Minibinder variants against TIR domain-containing adapter molecule 2

Target, TIR domain-containing adapter molecule 2 from Archelosauria: EVHSSDEDPENVFYKFVILHSGNDIDEANRLLHLLQNKFCIKPGIIFAEMPSGRHLLQNLNDAVNRSAWTIILLTEHFLSEAWCEFQSYASLMNALNKQHKYNSVIPLRPLNNPLPREKTPCVLQTINALEEDSPGFAKQVQKIFQESKYRQQKAIWEKERTMLQNQGHA

Starting binder: MSEAERYAEREYRMFLIVLFNLPPSQRQGFARKFLRVFRRMTRGFDPRLVNRYAARARRAARQ

Computed backbone of the complex, before any changes:
Amino acid sequence: EVHSSDEDPENVFYKFVILHSGNDIDEANRLLHLLQNKFCIKPGIIFAEMPSGRHLLQNLNDAVNRSAWTIILLTEHFLSEAWCEFQSYASLMNALNKQHKYNSVIPLRPLNNPLPREKTPCVLQTINALEEDSPGFAKQVQKIFQESKYRQQKAIWEKERTMLQNQGHA
Amino acid sequence: MSEAERYAEREYRMFLIVLFNLPPSQRQGFARKFLRVFRRMTRGFDPRLVNRYAARARRAARQ
Repeated sequence: EVHSSDEDPENVFYKFVILHSGNDIDEANRLLHLLQNKFCIKPGIIFAEMPSGRHLLQNLNDAVNRSAWTIILLTEHFLSEAWCEFQSYASLMNALNKQHKYNSVIPLRPLNNPLPREKTPCVLQTINALEEDSPGFAKQVQKIFQESKYRQQKAIWEKERTMLQNQGHA
Repeated sequence: MSEAERYAEREYRMFLIVLFNLPPSQRQGFARKFLRVFRRMTRGFDPRLVNRYAARARRAARQ
């Protein structure tokens, strides 16, 4: 049953994870609830709530591997804190450099304390970011978070888990 | 490391993350777009520094 999966966090594959500064937990939660409740895009999670017991780099890698989309919350705090989180990138690049993960990184400027465009990292200026205060926001959200892509990603994640379990016990 | 070098290194590392999240067929086009933004944002920087990172970005996009 779906309820059993939701109660076991090690078995949940998220539609999206929101990567955010530690100072932006409230804004990340607001966006999470907006996407899940208004847009019916679920299940989602914010990075601060992911099951964790280790180093930040392992947690970032896990977040990417257990979600279909990775939302980067672009706030004023992003550069001062998220930069340090991104400096340890080899395993994160490996997690994202898979055919099924292509185009899964979604930068988003929220309503509260958004990082101005001119202060946004060059690479993220090059990608079309979601702008919550844009009239086109709802249309863009619906265009990006397609159920069929989520189901495809989830099926791959489930297959990979099965293969790893068999490899470890074969 | 100078402030300019810290900026360029940060931008390059973030560029790599997004670059490898793209299909290989889209990477060179993305790198060209990135470099237009990067050169605009680094106007006034030492051109040798800017050109060094531009070469690294182009090389990474060919992989």

All structures and binding outcomes here were computed, and none was measured.

1. Met14Val and Arg27His were made together in the starting binder. Met14, in helix 1, had rested against target Trp83, Phe86, Pro121, Val123 and Leu124, while Arg27, in helix 2, had hydrogen-bonded to target Asn97. The variant was predicted to bind less tightly than its parent and was dropped. Val14 reached only Trp83 and Val123, His27 made no lasting contact, and binder Phe30 left target Thr126 and Ile127. Reduced packing and the missing hydrogen bond could each have contributed.

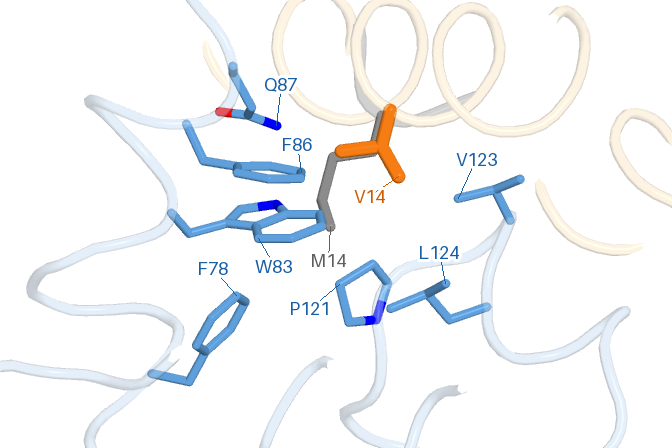
Met14Val, with the old side chain in gray, the new one in orange, and target residues including Trp83, Phe86 and Val123 in blue. Each close-up shows one of several predicted models, with close polar atoms joined by dashes; the text goes by what most predictions agree on, which may be fewer bonds.

2. Phe15Tyr added a hydroxyl to a helix 1 ring that had only grazed target Val123. Versus the parent, the variant was predicted to be an equally good binder, and it was not kept. Tyr15 sat more fully against Val123, but this extra contact apparently added little.

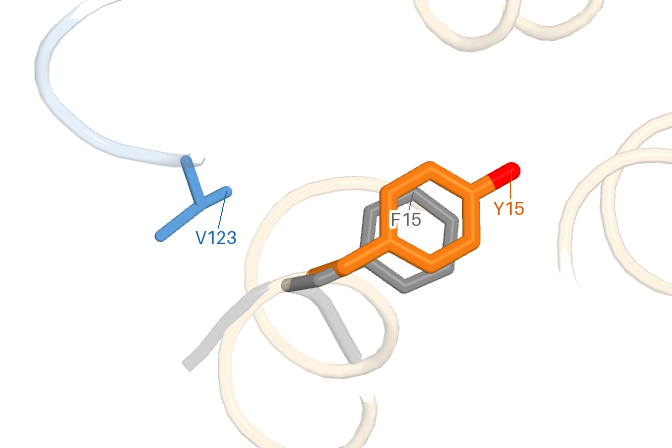
Phe15Tyr beside target Val123.

3. Looked at Val37Thr in helix 2, where the valine had lain against target Cys122 and Gln125. Predicted call: little effect on binding, so the parent stayed. Thr37 kept both contacts, probably because threonine has nearly the same size and branched shape as valine.

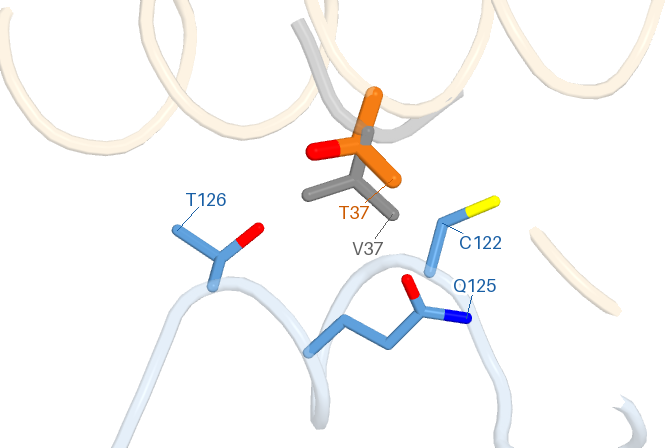
Val37Thr with target Cys122, Gln125 and Thr126.

4. Phe20Asp and Phe30Ala removed two aromatic rings. Phe20, in helix 1, had contacted target Met93 and Asn97, and Phe30, in helix 2, had covered target Val123, Thr126 and Ile127. The variant was expected to bind less tightly than the parent and was set aside. Asp20 merely brushed target Asn97 and Tyr102, and Ala30 scarcely reached Thr126. Binder Asn21 also lost its hydrogen bond to the backbone of target Asn103. Uncovering the largely nonpolar patch under Phe30 was a plausible cost, though neither mutation was tested alone.

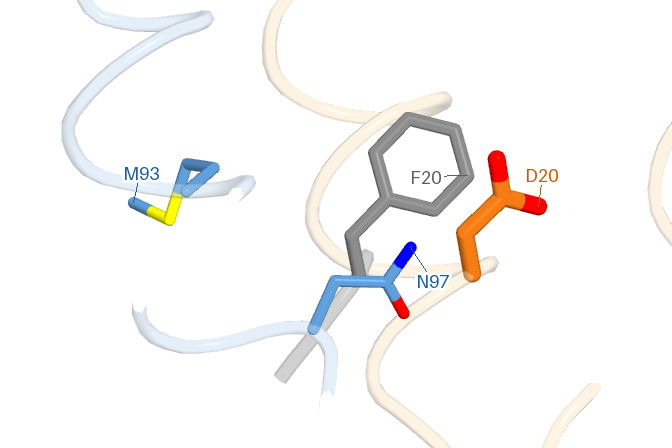
Phe20Asp with target Met93 and Asn97.

5. Met41Asp placed a charge in helix 2, where methionine had touched target Cys122. Against the parent, it was modelled as a comparable binder and was not adopted. Asp41 still met Cys122, suggesting that this contact did not require a long hydrophobic side chain.

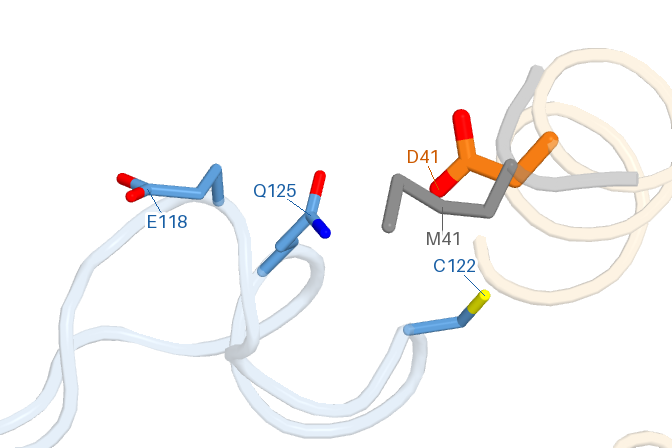
Met41Asp with target Glu118, Cys122 and Gln125.

6. Looked at Arg6Ala with Phe20Ser, both in helix 1. Arg6 had made no consistent target contact, whereas Phe20 had leaned on target Met93 and Asn97. Predicted call: enhanced binding, and this variant became the parent. Neither new residue held a contact, but the binder shifted. Its Ile17 gained target Ala90, Val18 gained target Met93, and Met41 gained target Glu118, while the contacts of binder Glu11, Leu16 and Val18 with target Pro121, Met93 and Ile127, respectively, disappeared. Removing the bulky ring may have let the helices settle differently, although the two mutations could not be separated.

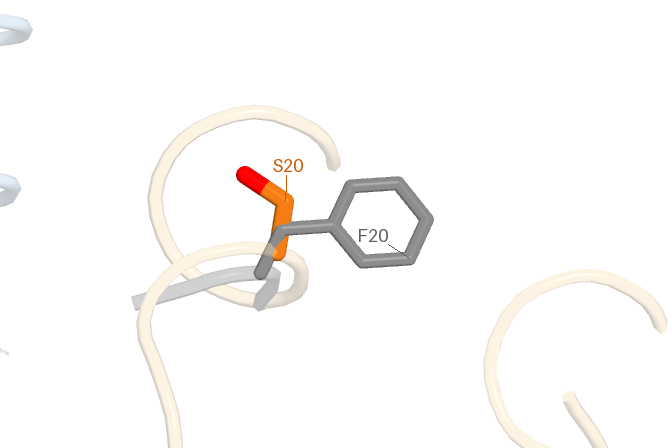
Phe20Ser, with the old binder laid onto the new pose and no target residue near enough to draw.

7. Glu11Phe and Asn21Asp changed two polar residues of helix 1. Glu11 had touched target Cys122 and hydrogen-bonded to its backbone. Asn21 had met target Asn94 and Asn97, bonding to the latter through its own backbone. The variant was predicted to bind far less tightly than the parent and was discarded. It could not be placed reliably on the target, so its contacts were unknown. One likely problem was that a phenyl ring cannot replace the hydrogen bond of a carboxylate.

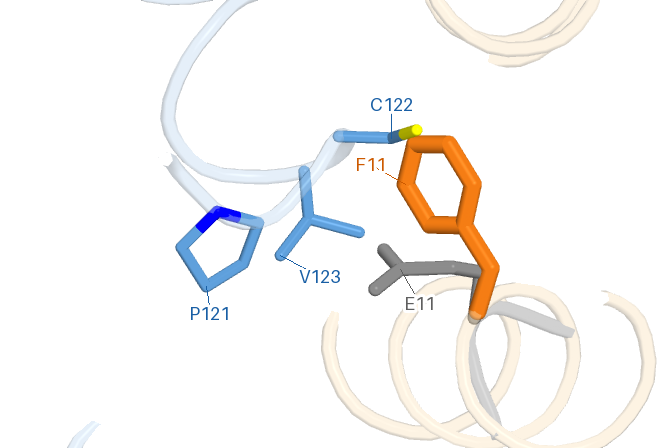
Glu11Phe, with the variant laid onto the earlier design's pose beside target Pro121, Cys122 and Val123.

8. Phe34Arg replaced a helix 2 ring that had sat against target Cys122 and Val123. Versus the parent, it was predicted to be a much weaker binder and was dropped. No dependable binding arrangement emerged. A flexible, charged arginine was probably a poor substitute for an aromatic ring on this nonpolar surface.

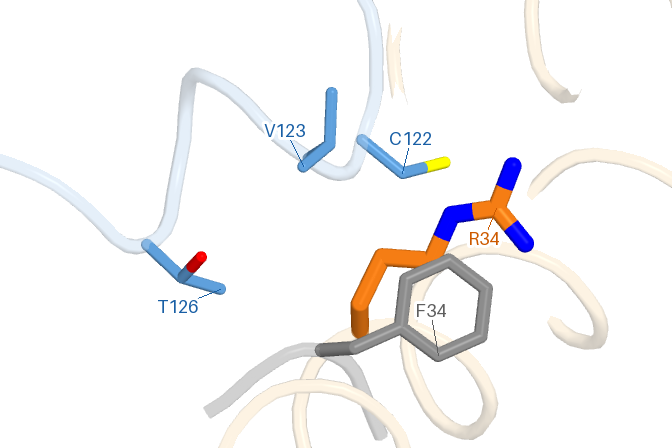
Phe34Arg with target Cys122, Val123 and Thr126.

9. Looked at Glu11Met with Met41Leu. Glu11 had bonded to the backbone of target Cys122, and Met41 had spanned target Glu118 and Cys122. Predicted call: greatly reduced binding, so the parent stayed. The variant's position on the target was uncertain. Loss of the glutamate's hydrogen bond was again a likely cause, though the leucine could have contributed.

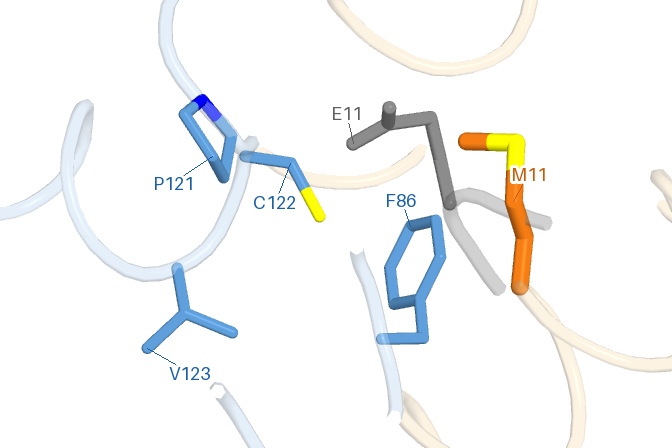
Glu11Met with target Phe86, Pro121, Cys122 and Val123.

10. Phe38Glu and Met41Gln made helix 2 more polar. Phe38 had only skimmed target Cys122, while Met41 had contacted target Glu118 and Cys122. The variant was expected to bind about as well as the parent and was not kept. Both new residues touched Cys122, and the binder moved, gaining contacts with target Tyr89, Pro121 and Ile127 but losing others, including the hydrogen bond from binder Arg40 to target Gln125. These exchanges may have roughly cancelled.

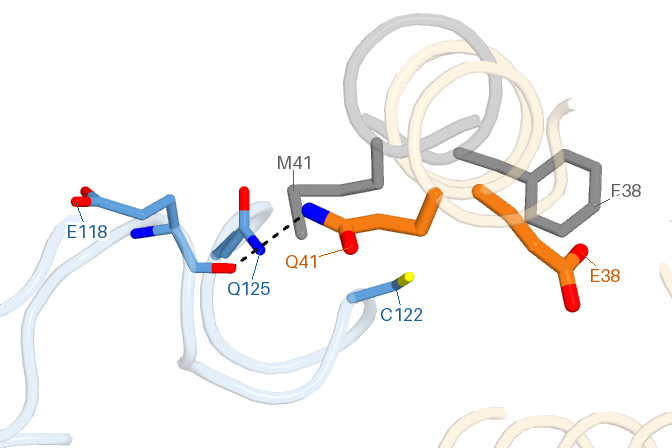
Met41Gln and Phe38Glu with target Glu118, Cys122 and Gln125.

11. Tyr7Val and Ile17Tyr were combined in helix 1. Tyr7 had made glancing contact with target Cys122, and Ile17 had rested on target Ala90. Compared with the parent, this was modelled as a far weaker binder and was rejected. Val7 had no stable contact, Tyr17 lay against target Tyr89 and Met93, and binder Met41 lost target Glu118. The larger ring may have fitted poorly near Ala90, but removing Tyr7 could also have mattered.

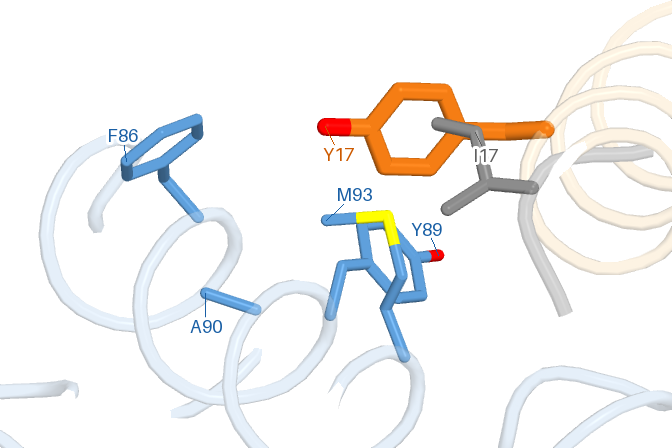
Ile17Tyr with target Phe86, Tyr89, Ala90 and Met93.

12. Looked at Met41Val alone, shortening the side chain that had reached target Glu118 and Cys122. Predicted call: reduced binding, and the parent was retained. Val41 touched only Cys122. The binder shifted, its Ile17 leaving target Ala90 and its Asn21 bonding to the backbone of target Leu96. Lost reach seemed an incomplete explanation, since Gln41 had also missed Glu118 without a predicted penalty. Valine's branching next to the backbone may have suited this helical site less well.

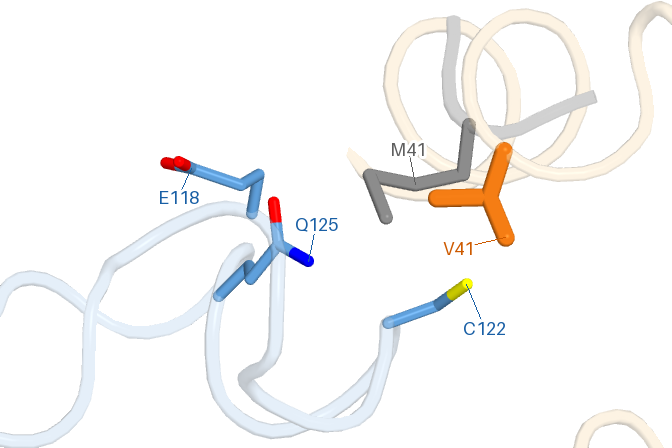
Met41Val with target Glu118, Cys122 and Gln125.

13. Val37Tyr enlarged the helix 2 residue that had adjoined target Cys122 and Gln125. The variant was predicted to bind much less tightly than the parent and was dropped. Tyr37 kept both neighbors, but the binder moved. Despite new contacts elsewhere, its Ile17 and Val18 came off target Ala90 and Met93, and its Arg40 lost the hydrogen bond to Gln125. Since threonine had been tolerated in the starting binder, bulk was a likelier problem than the hydroxyl.

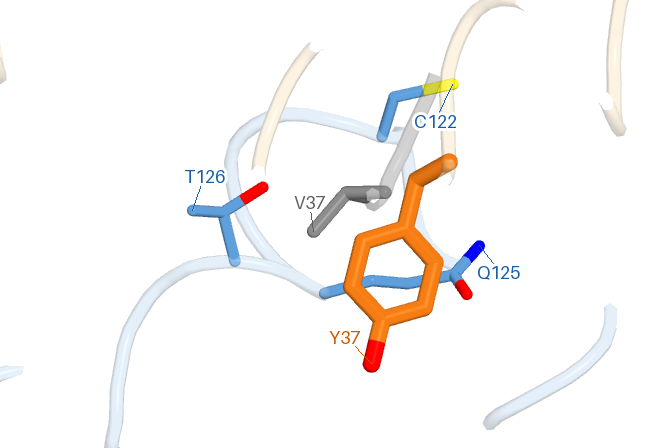
Val37Tyr with target Cys122, Gln125 and Thr126.

14. Glu11Val and Ile17Val shortened two helix 1 residues, the first of which had bonded to the backbone of target Cys122 while the second touched target Ala90. Versus the parent, this was computed to be much the weaker binder and was not kept. In a shifted pose, Val11 touched Cys122 without a hydrogen bond, and Val17 met target Met93 instead. Binder Val18 and Met41 lost target Met93 and Glu118, respectively. The missing hydrogen bond fitted the earlier results at position 11, although Val17 may have added to the loss.

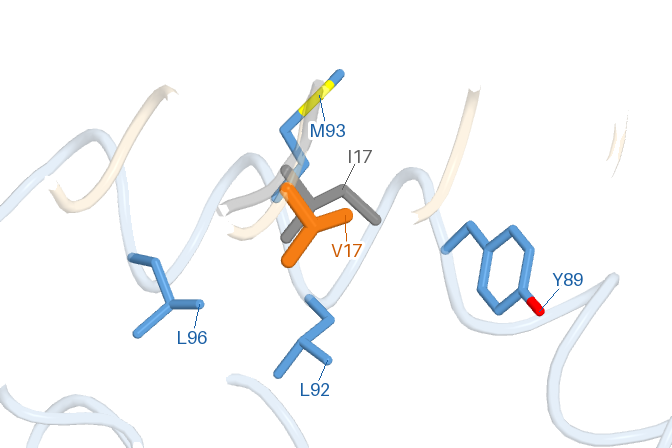
Ile17Val, with the old binder laid onto the new pose beside target Tyr89, Leu92, Met93 and Leu96.

15. Looked at Asn21Asp by itself, where the asparagine had contacted target Asn94 and Asn97 and made a backbone hydrogen bond to Asn97. Predicted call: essentially unchanged binding, so the parent stayed. Asp21 held no persistent contact, and binder Ile17 lost target Ala90. Those contacts therefore appeared dispensable, which pointed to Glu11Phe as the main liability in variant 7.

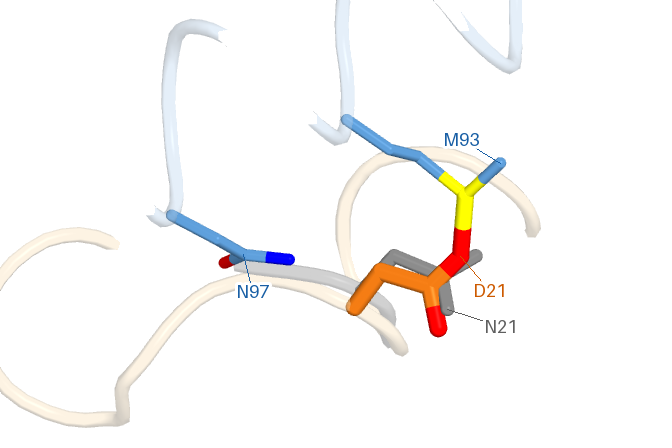
Asn21Asp, with the old binder laid onto the new pose beside target Met93 and Asn97.

16. Glu11Asp removed one methylene from the side chain that had touched target Cys122 and bonded to its backbone. The variant was expected to bind far less tightly than the parent and was discarded. Asp11 kept both interactions and added target Pro121, but the pose changed. Binder Ser20 and Asn21 gained contacts, while binder Val18, Arg40 and Met41 lost target Met93, Gln125 and Glu118, respectively. Making the same bond with a shorter side chain may have pulled the rest of the interface out of position.

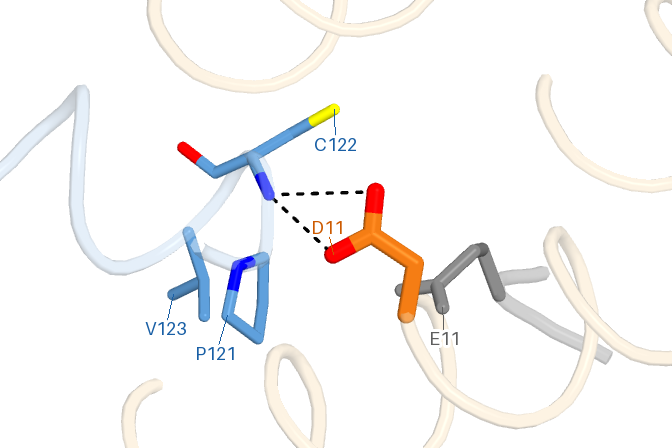
Glu11Asp with target Pro121, Cys122 and Val123.

17. Met14Asp introduced a carboxylate in helix 1, where methionine had lain against target Phe86 and Val123. Versus the parent, it was predicted to be the stronger binder, and it became the new parent. Asp14 gave up Phe86, kept Val123, and both touched and hydrogen-bonded to target Trp83. Pairing the carboxylate with the indole NH probably supplied the gain, an interaction unavailable to the valine of variant 1.

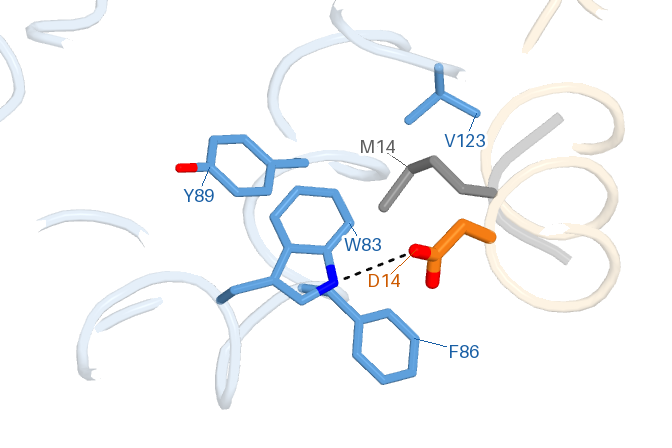
Met14Asp with target Trp83, Phe86, Tyr89 and Val123.

18. Looked at Ser20Phe in helix 1 with Gln26Arg in helix 2. Ser20 had made no regular contact, and Gln26 had just grazed target Asn97. Predicted call: no appreciable change in binding, and neither mutation was kept. Arg26 reached target Tyr102 and binder Asn21 gained target Met93, but Phe20 did not recover its original contacts. Its return without an evident penalty left the cause of the gain in variant 6 uncertain.

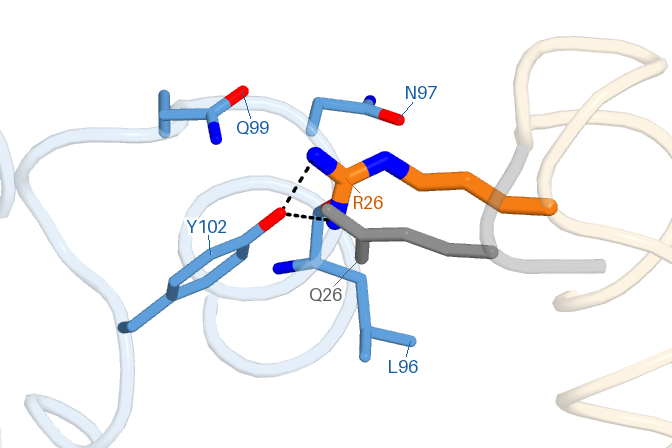
Gln26Arg with target Leu96, Asn97, Gln99 and Tyr102.

The best design was variant 17, which carried Arg6Ala, Met14Asp and Phe20Ser. It was predicted to bind far better than the starting binder, and its interface was modelled with confidence.

Final binder: MSEAEAYAEREYRDFLIVLSNLPPSQRQGFARKFLRVFRRMTRGFDPRLVNRYAARARRAARQ

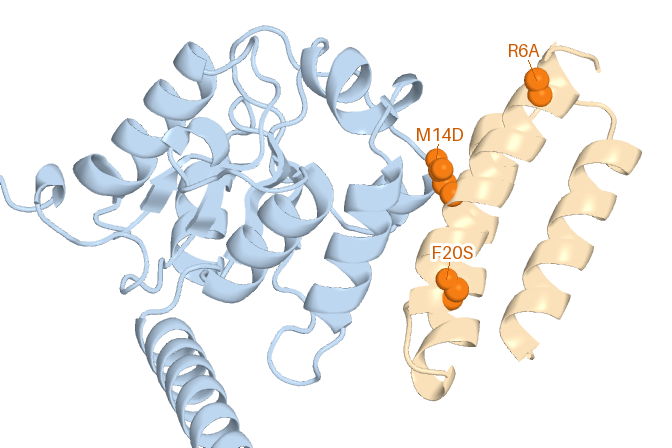
The whole final complex, with the target in pale blue, the binder in pale orange, and side chains that differ from the start as orange spheres.

The predictions favored a binder that gripped target Cys122 and Val123 from two helices. On helix 1, they favored glutamate at position 11, long enough to bond to the Cys122 backbone without displacing the binder, and aspartate at 14 to accept a hydrogen bond from target Trp83. Binder Ile17 and Val18 added aliphatic packing against target Ala90, Met93 and Val123. On helix 2, they favored phenylalanine at 34, and probably at 30, over target Val123, with a compact valine or threonine at 37. Binder Arg40 bonded to target Gln125, though it was never varied.

Binder positions 15, 21, 26, 38 and 41 tolerated the polar replacements tried, and alanine at 6 with serine at 20 was favored as a pair despite making no direct contact. The predictions argued against shortening Glu11 or making it nonpolar, and against arginine at 34, a bulky ring at 37 and valine at 41. Less certainly, because those mutations came paired with others, they also disfavored replacing Ile17 or trimming Phe30.